Target, BTB/POZ domain-containing adapter for CUL3-mediated RhoA degradation protein 2 from Clupeocephala: MSGDSCLPQHHTLSHSTSSAPLLACPKTKTCSYRGAVGLGNKYVRINVGGTLFYTTLQVLTRLDSMLKAMFSGKKEVFIDKDGWILIDRNGKHFGSILCFLRDGTVSLPKGRQAVQELLAEAKYYLAQGLVELCENSLQ

Starting design, a 77-residue minibinder: GEEEEEREEIAIALYQNFLEYAFKKFRRMLKRGDLAAAARLLRQLESVAESIRRPRIRRMFRRFIRRLRRLLRRAQQ

This is the structural model for those sequences.
């Protein structure tokens, strides 16, 4: 298990390059791209409340969650001009969400307060297995 | 501003994808007679709606939930 990919990461700069042809954003106000469900070889850039994450469609859609629902649909997924998908949530625990989706489990943060915060995010993303992990820890 | 409006439009599109997926899942639960699962999904959606801070998106969720609740009541009759 790669611990680094499961931890919150901060990226100083967005690299919206020409290496993402299916995700190209025209100069207009909003852009769209169509996720390749099940291929898992295209990286997506996700900005969660100002914290930047890189992941794959395979990770996002592996387990039942709000993220699977958001990225498995037939509708276009909008990105900003720099190629980022924007999620309007605090990103403090999003690395743990991604780790859970990737591995089916995750090491819980230290401290009751942090587990309660992660539990709130797990409930929001409908990541039921993670909800159960957090609730069992808080017993 | 224009950036805040863009952020709202991006969020709306993601939630629309989610709601479409949730509707298909809910309808499948009703079709197979799993009313308990349908009710559980509704409660989860209500909880999500309560945590949404953007009023326009929260209203979109509440309208969607009201429609699903009506369908569940009809399936229970």
């Amino acid at each position: 298990m790669s611990g680094d990919s499961c931890l919150p990461q901060h990226h100083t700069l967005s690299h919206s390059t020409s290496s993402a042809p299916l995700l190209a954003c025209p100069k207009t106000k909003t852009c769209s791209y169509r996720g390749a469900v099940g291929l898992g070889n295209k990286y997506v850039r996700i900005n969660v409340g100002g914290t930047l994450f890189y992941t794959t469609l395979q990770v996002l859609t592996r387990l039942d969650s709000m993220l699977k629902a958001m990225f498995s649909g037939k509708k276009e997924v909008f990105i900003d001009k720099d190629g980022w998908i924007l999620i309007d949530r605090n990103g403090k625990h999003f690395g743990s969400i991604l780790c859970f989706l990737r591995d089916g489990t995750v090491s819980l943060p230290k401290g009751r307060q942090a587990v309660q915060e992660l539990l709130a995010e797990a409930k929001y993303y409908l990541a039921q297995g993670l909800v159960e992990l957090c609730e069992n820890s808080l017993q | 501003g224009e950036e805040e409006e863009e952020r709202e439009e991006i969020a709306i599109a993601l939630y629309q994808n989610f709601l479409e997926y949730a509707f298909k899942k809910f309808r499948r639960m009703l079709k197979r007679g799993d009313l308990a699962a349908a009710a559980r999904l509704l409660r989860q959606l209500e909880s999500v709606a309560e945590s949404i801070r953007r009023p326009r998106i929260r209203r979109m969720f509440r309208r969607f939930i009201r429609r699903l609740r009506r369908l569940l009541r009809r399936a229970q009759q």

The site combines nonpolar target side chains, including Met66, Met70, Phe78, Leu86, Tyr124 and Leu126, with charged ones such as Lys75 and Asp88. The binder's first helix covers most of it, while Gln44 and Val48 contribute from the second helix and Arg54 from a loop. All structures and binding effects here come from computation, not measurement. Each candidate is built on and compared with the reference, the best design so far.

Substituting Glu9 to Lys, Tyr21 to Arg and Val48 to Leu is predicted to impair binding. Arg21 keeps the tyrosine's contacts with target Ala69 and Ser72, but Leu48 loses Leu126, and Lys9 has no steady partner. Binder Tyr15 also stops packing on target Tyr124, so thinner nonpolar packing may be the cost.

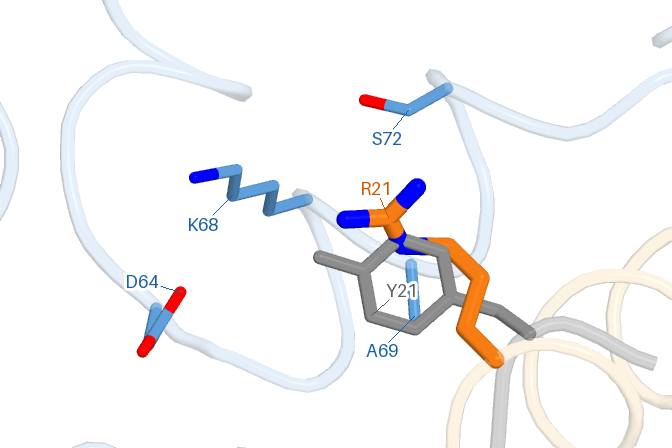
Tyr21 (old, gray) to Arg (new, orange) beside target Asp64, Ala69 and Ser72 (blue). The close-ups each come from a single predicted structure, whose polar contacts are dashed; the text goes by what most predictions agree on, which may be fewer bonds.

Carrying Glu6 to Tyr, Val48 to Tyr and Arg54 to His, the binder is expected to bind far more weakly. Both tyrosines hydrogen-bond to the target backbone, but His54 loses the salt bridge to Asp88. The binder shifts, and its Ile10 leaves Phe78, Asp80 and Leu86, which may outweigh the new bonds.

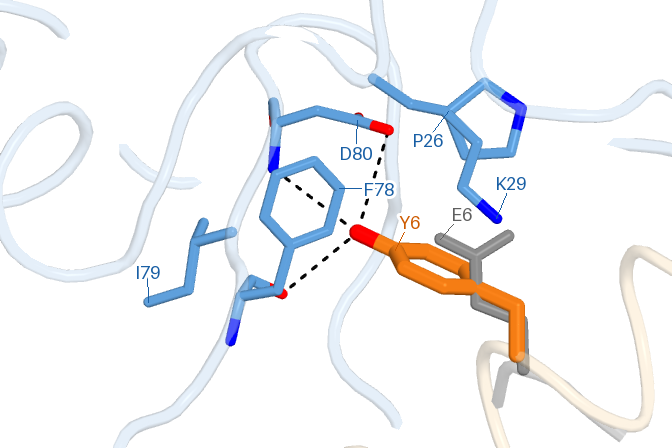
Glu6 to Tyr near target Phe78 and Asp80, with the binders superposed.

With Tyr15 to Arg, Asn17 to Phe and Arg54 to Lys, modelled binding is much poorer. Arg15 gives up packing on target Met66, Met70 and Tyr124, a patch presumably better suited to a ring than a charge. Phe17 packs on Ala69 and Met70 but cannot keep the hydrogen bond to the Met70 backbone. Lys54, though still positive, misses Asp88 in the shifted pose.

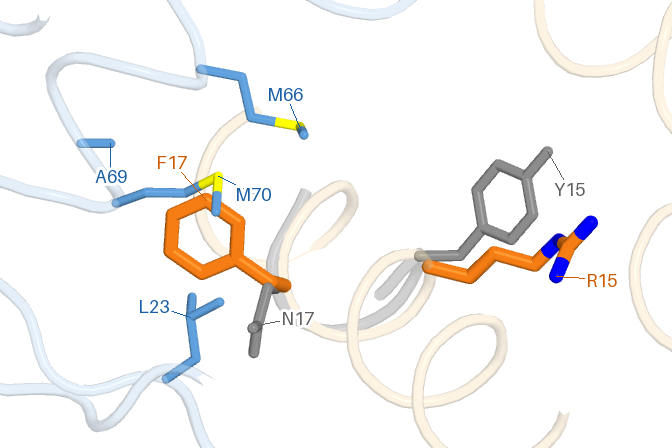
Asn17 to Phe and Tyr15 to Arg near target Met66, Ala69 and Met70, superposed.

A candidate with Phe18 to Gln, Tyr21 to Met and Lys25 to Glu is predicted to fall far below the reference. It cannot be placed reliably, so explanations rest on the old contacts. A polar amide replaces the ring that covered target Met66, Ala69 and Leu126, and Glu25 could put a negative charge near Asp64.

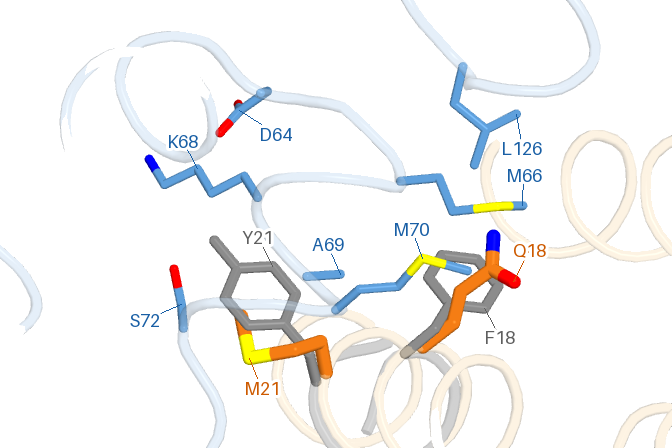
Phe18 to Gln and Tyr21 to Met, overlaid on the reference pose near target Met66, Ala69 and Leu126.

The set Tyr21 to Leu, Gln44 to Ser and Arg54 to Phe ranks far behind in predicted binding, again without a dependable pose. It shortens the side chains that met target Ala69, Ser72 and Leu126 and removes the charge paired with Asp88. Any of these could matter.

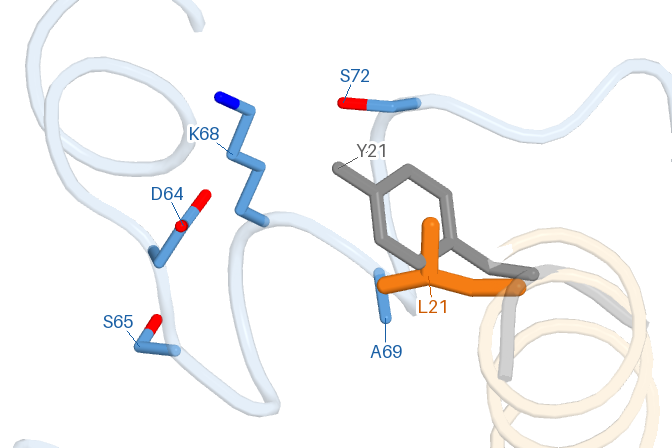
Tyr21 to Leu, overlaid on the reference pose near target Ala69 and Ser72.

For Glu6 to Phe, Leu14 to Met and Ser51 to Gly, the computed verdict is a large impairment. Phe6 gains packing on target Lys27, Phe78 and Leu86, while Met14 trades Met70, Phe71 and Ile85 for Met66, Ile87 and Tyr124. As the binder moves, its Tyr15 and Asn17 loosen their hold on Met70. Glycine may also destabilize the second helix.

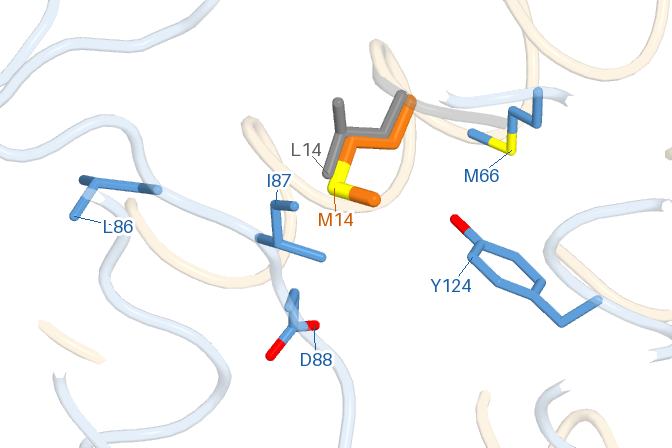
Leu14 to Met near target Met66, Ile87 and Tyr124, superposed.

Substituting Glu9 to Ala, Ala11 to Ser and Ser51 to Glu is predicted to improve binding. Ser51 only grazed the target, whereas the longer, negative Glu51 forms a salt bridge with Arg89 and packs on Tyr124, which binder Tyr15 releases. Ala9 and Ser11 make only marginal contact. The salt bridge is a plausible cause, though it is not tested alone. This candidate becomes the reference.

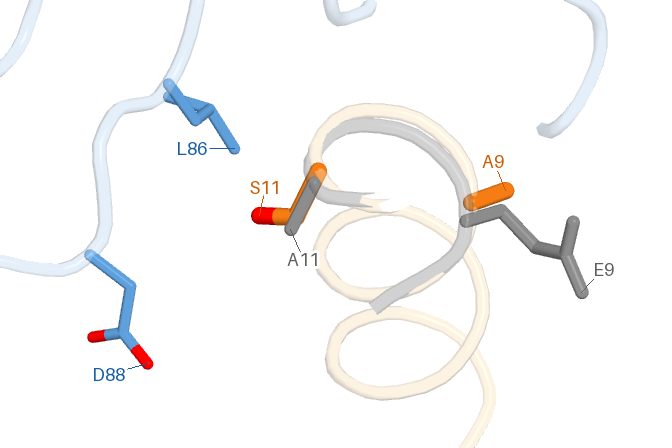
Glu9 to Ala and Ala11 to Ser, with target Leu86 and Asp88.

Carrying Glu2 to Asp, Ile10 to Leu and Phe18 to Met, the binder is expected to be much weaker. Ile10 lay against target Phe78, Ile79, Asp80 and Leu86, but its isomer keeps only Phe78, suggesting that shape matters here. Met18 exchanges Ala69 for Tyr124 in a shifted pose, and Asp2 has no steady contact.

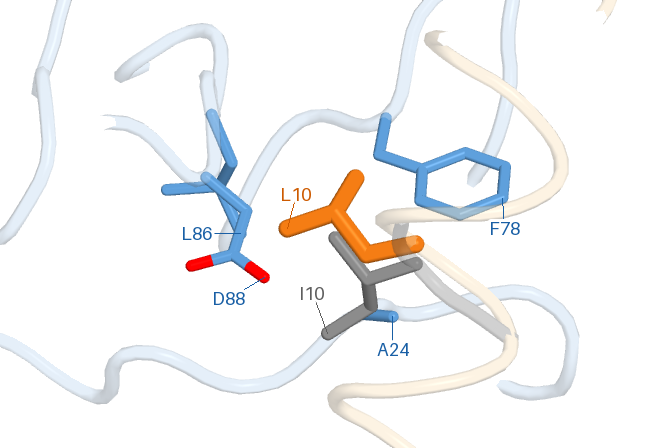
Ile10 to Leu near target Phe78 and Leu86, superposed.

With Leu14 to Asp, Phe18 to His and Gln44 to Asp, modelled binding is far poorer. The pose shifts, and Asp14 and His18 hydrogen-bond to the backbone of target Asp88 and Tyr124, respectively. However, the leucine's packing on Met70 and Ile85 is gone, and Asp44 sits close to target Glu135, where like charges may repel.

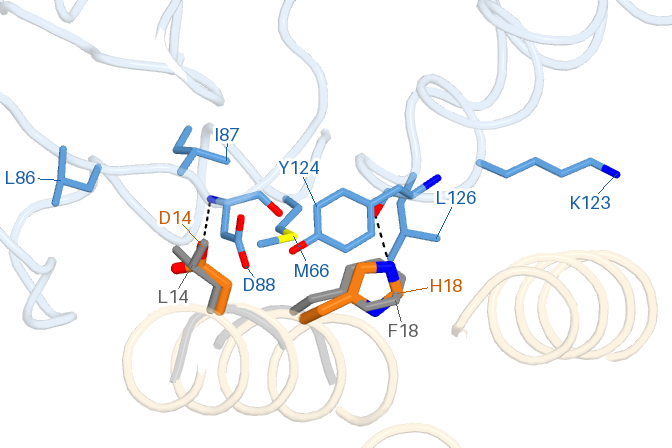
Leu14 to Asp and Phe18 to His near target Met66, Asp88 and Tyr124, superposed.

A candidate with Glu8 to Leu, Lys24 to Arg and Leu45 to Ile is predicted to underperform by a wide margin. None of the original residues steadily touches the target, yet the binder shifts and its Arg7 leaves Leu86. Arg24 approaches the positive target Lys75, but the contacts do not clearly explain so large a loss.

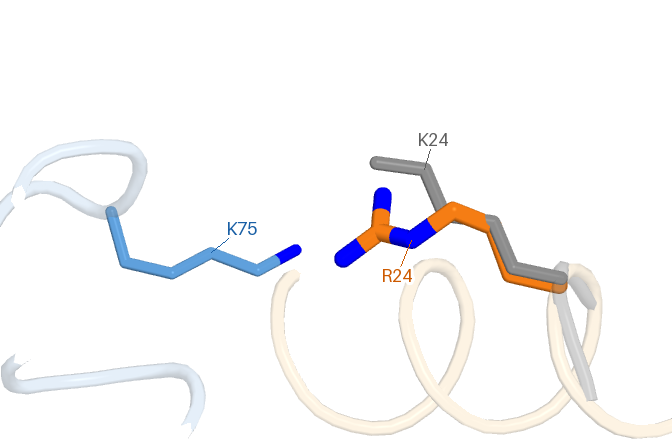
Lys24 to Arg beside target Lys75, superposed.

The set Asn17 to Tyr, Phe18 to Tyr and Gln44 to Trp ranks well below the reference in predicted binding. Tyr17 reaches target Glu76, Tyr18 swaps Ala69 for Ser65, and Trp44 adds Gln128 and Val131. The extra bulk may displace the first helix, since binder Arg7, Ile10 and Leu14 lose Leu86, Asp80 and Ile85, respectively.

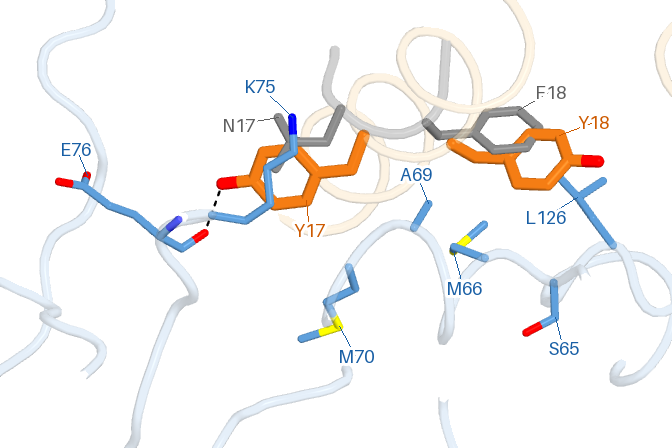
Asn17 to Tyr and Phe18 to Tyr near target Met66, Met70 and Glu76.

For Leu14 to Asp, Asn17 to Leu and Phe18 to Leu, the computed verdict is improvement. The binder settles into a new pose. Leu17 exchanges the hydrogen bond to the target's Met70 backbone for packing that extends to Met66, Leu18 packs on Met66 and Tyr124, and binder Tyr15 regains Tyr124. The leucines plausibly fit this nonpolar patch without crowding it. Asp14 touches the target only lightly and also appeared in an unsuccessful candidate, so its contribution is unclear. All three substitutions pass into the new reference.

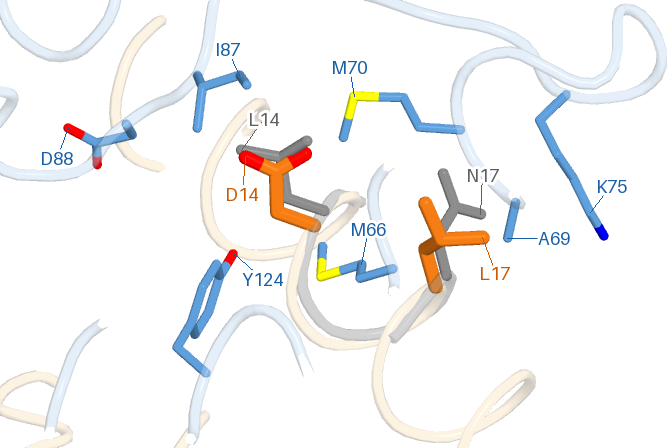
Asn17 to Leu and Leu14 to Asp near target Met66, Met70 and Asp88, superposed.

Substituting Glu6 to Asn, Ala22 to Asn and Glu51 to Thr is predicted to impair binding severely, and no reliable pose emerges. In the current reference, Glu6 packs on target Lys27, Ala22 brushes Leu126, and Glu51 merely skims Ala120, no longer pairing with Arg89. These light contacts explain little, although asparagine and threonine favor helices less than the residues they replace.

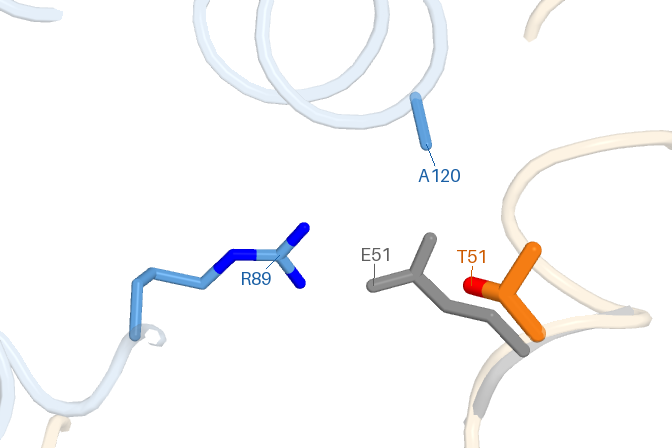
Glu51 to Thr, overlaid on the reference pose near target Arg89 and Ala120.

Carrying Gly1 to Ser, Gln44 to Asn and Ser47 to Asp, the binder is expected to bind about as well as the reference. Asn44 keeps a hydrogen bond to target Gln128 but loses one to the Lys123 backbone. Asp47 replaces a hydrogen bond to Lys123 with a salt bridge, and Ser1 stays clear of the target. Gains and losses may cancel, and the reference is unchanged.

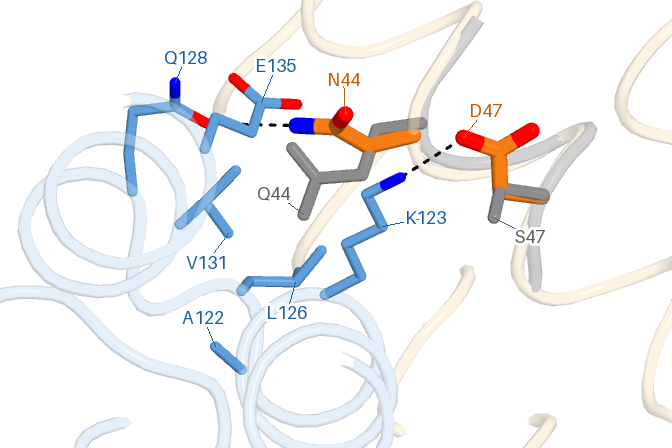
Gln44 to Asn and Ser47 to Asp near target Lys123 and Gln128.

With Glu6 to Pro, Tyr21 to Glu and Gln44 to Arg, modelled binding is much poorer, and the placement is uncertain. Tyr21 in the reference hydrogen-bonds to target Asp64 and the Ser65 backbone while packing on Met66, Ala69 and Leu126. Glutamate would remove that ring and could repel Asp64. Arg44 could likewise repel Lys123, and proline may disrupt the first helix.

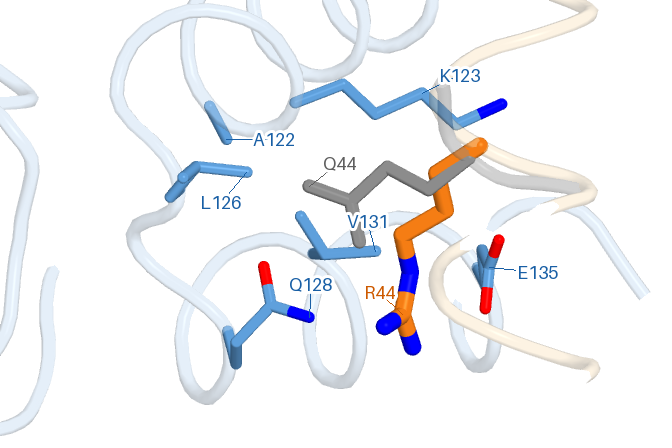
Gln44 to Arg, overlaid on the reference pose near target Lys123 and Gln128.

A candidate with Tyr21 to Leu, Ala22 to Ile and Ser47 to Glu is predicted to do far worse, with no trustworthy pose. Leucine cannot supply the tyrosine's hydrogen bonds, and Ile22 adds bulk beside target Leu126. Glu47 could in principle pair with Lys123, but no such contact is established.

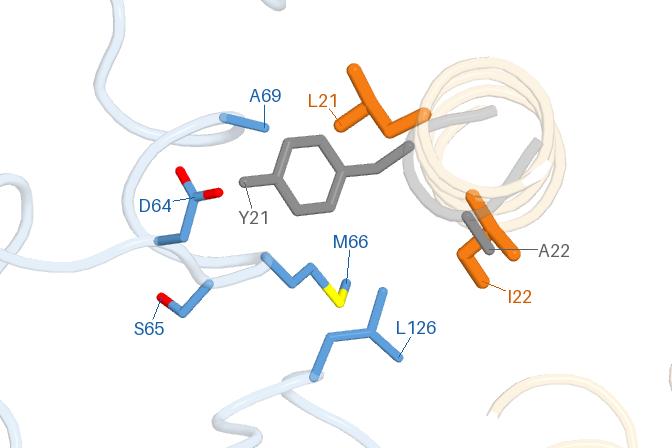
Tyr21 to Leu and Ala22 to Ile, overlaid on the reference pose near target Asp64 and Leu126.

The set Leu18 to Ile, Tyr21 to Ile and Leu41 to Ile ranks far behind in predicted binding and cannot be positioned with confidence. Ile21 lacks both ring and hydroxyl, and branching near the backbone may spoil the fit of residue 18 against target Met66 and Tyr124. Leu41 was only peripheral, near Leu126 and Gln128.

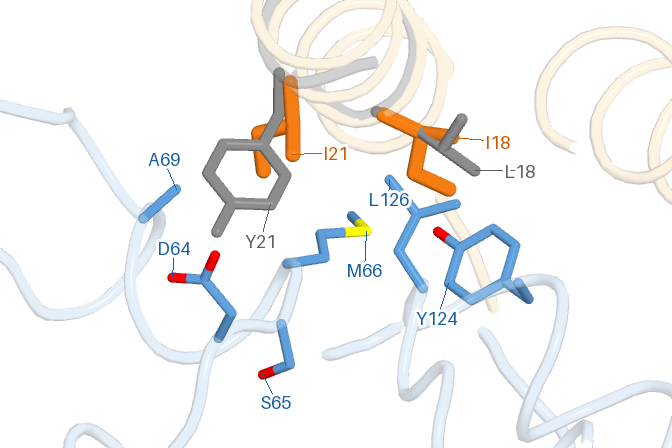
Tyr21 to Ile and Leu18 to Ile, overlaid on the reference pose near target Met66, Tyr124 and Leu126.

The best design overall carries Ala9, Ser11, Asp14, Leu17, Leu18 and Glu51. It has a confidently modelled interface and is predicted to bind far better than the starting design.

Final design: GEEEEEREAISIADYQLLLEYAFKKFRRMLKRGDLAAAARLLRQLESVAEEIRRPRIRRMFRRFIRRLRRLLRRAQQ

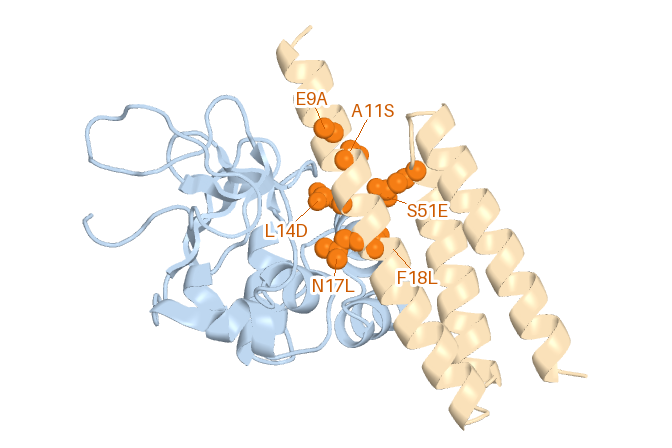
The final complex, with the target in pale blue, the binder in pale orange and substituted side chains as orange spheres.

The predictions favor a first helix that covers the target's nonpolar surface with moderately sized side chains: Ile10 on Phe78 and Leu86, and Leu17 and Leu18 on Met66, Met70 and Tyr124. They also favor keeping Tyr15 on Tyr124 and, especially, Tyr21, whose ring and hydroxyl together engage the region from Asp64 to Ala69. Every candidate replacing Tyr21 fares worse. At the rim, binder Glu20 and Lys25 supply opposite charges for target Lys75 and Asp64. On the second helix, Val48 packs on Lys123 and Tyr124, an amide at position 44 suits Gln128, and serine or aspartate at 47 suits Lys123.

The predictions disfavor aromatic rings at binder position 17, polar side chains at 18, charge or bulk at 44, and like charges across the interface. Even swaps between leucine and isoleucine appear risky, and new contacts often fail to compensate for those lost when the binder shifts. Because substitutions are always made in groups, each preference is an inference.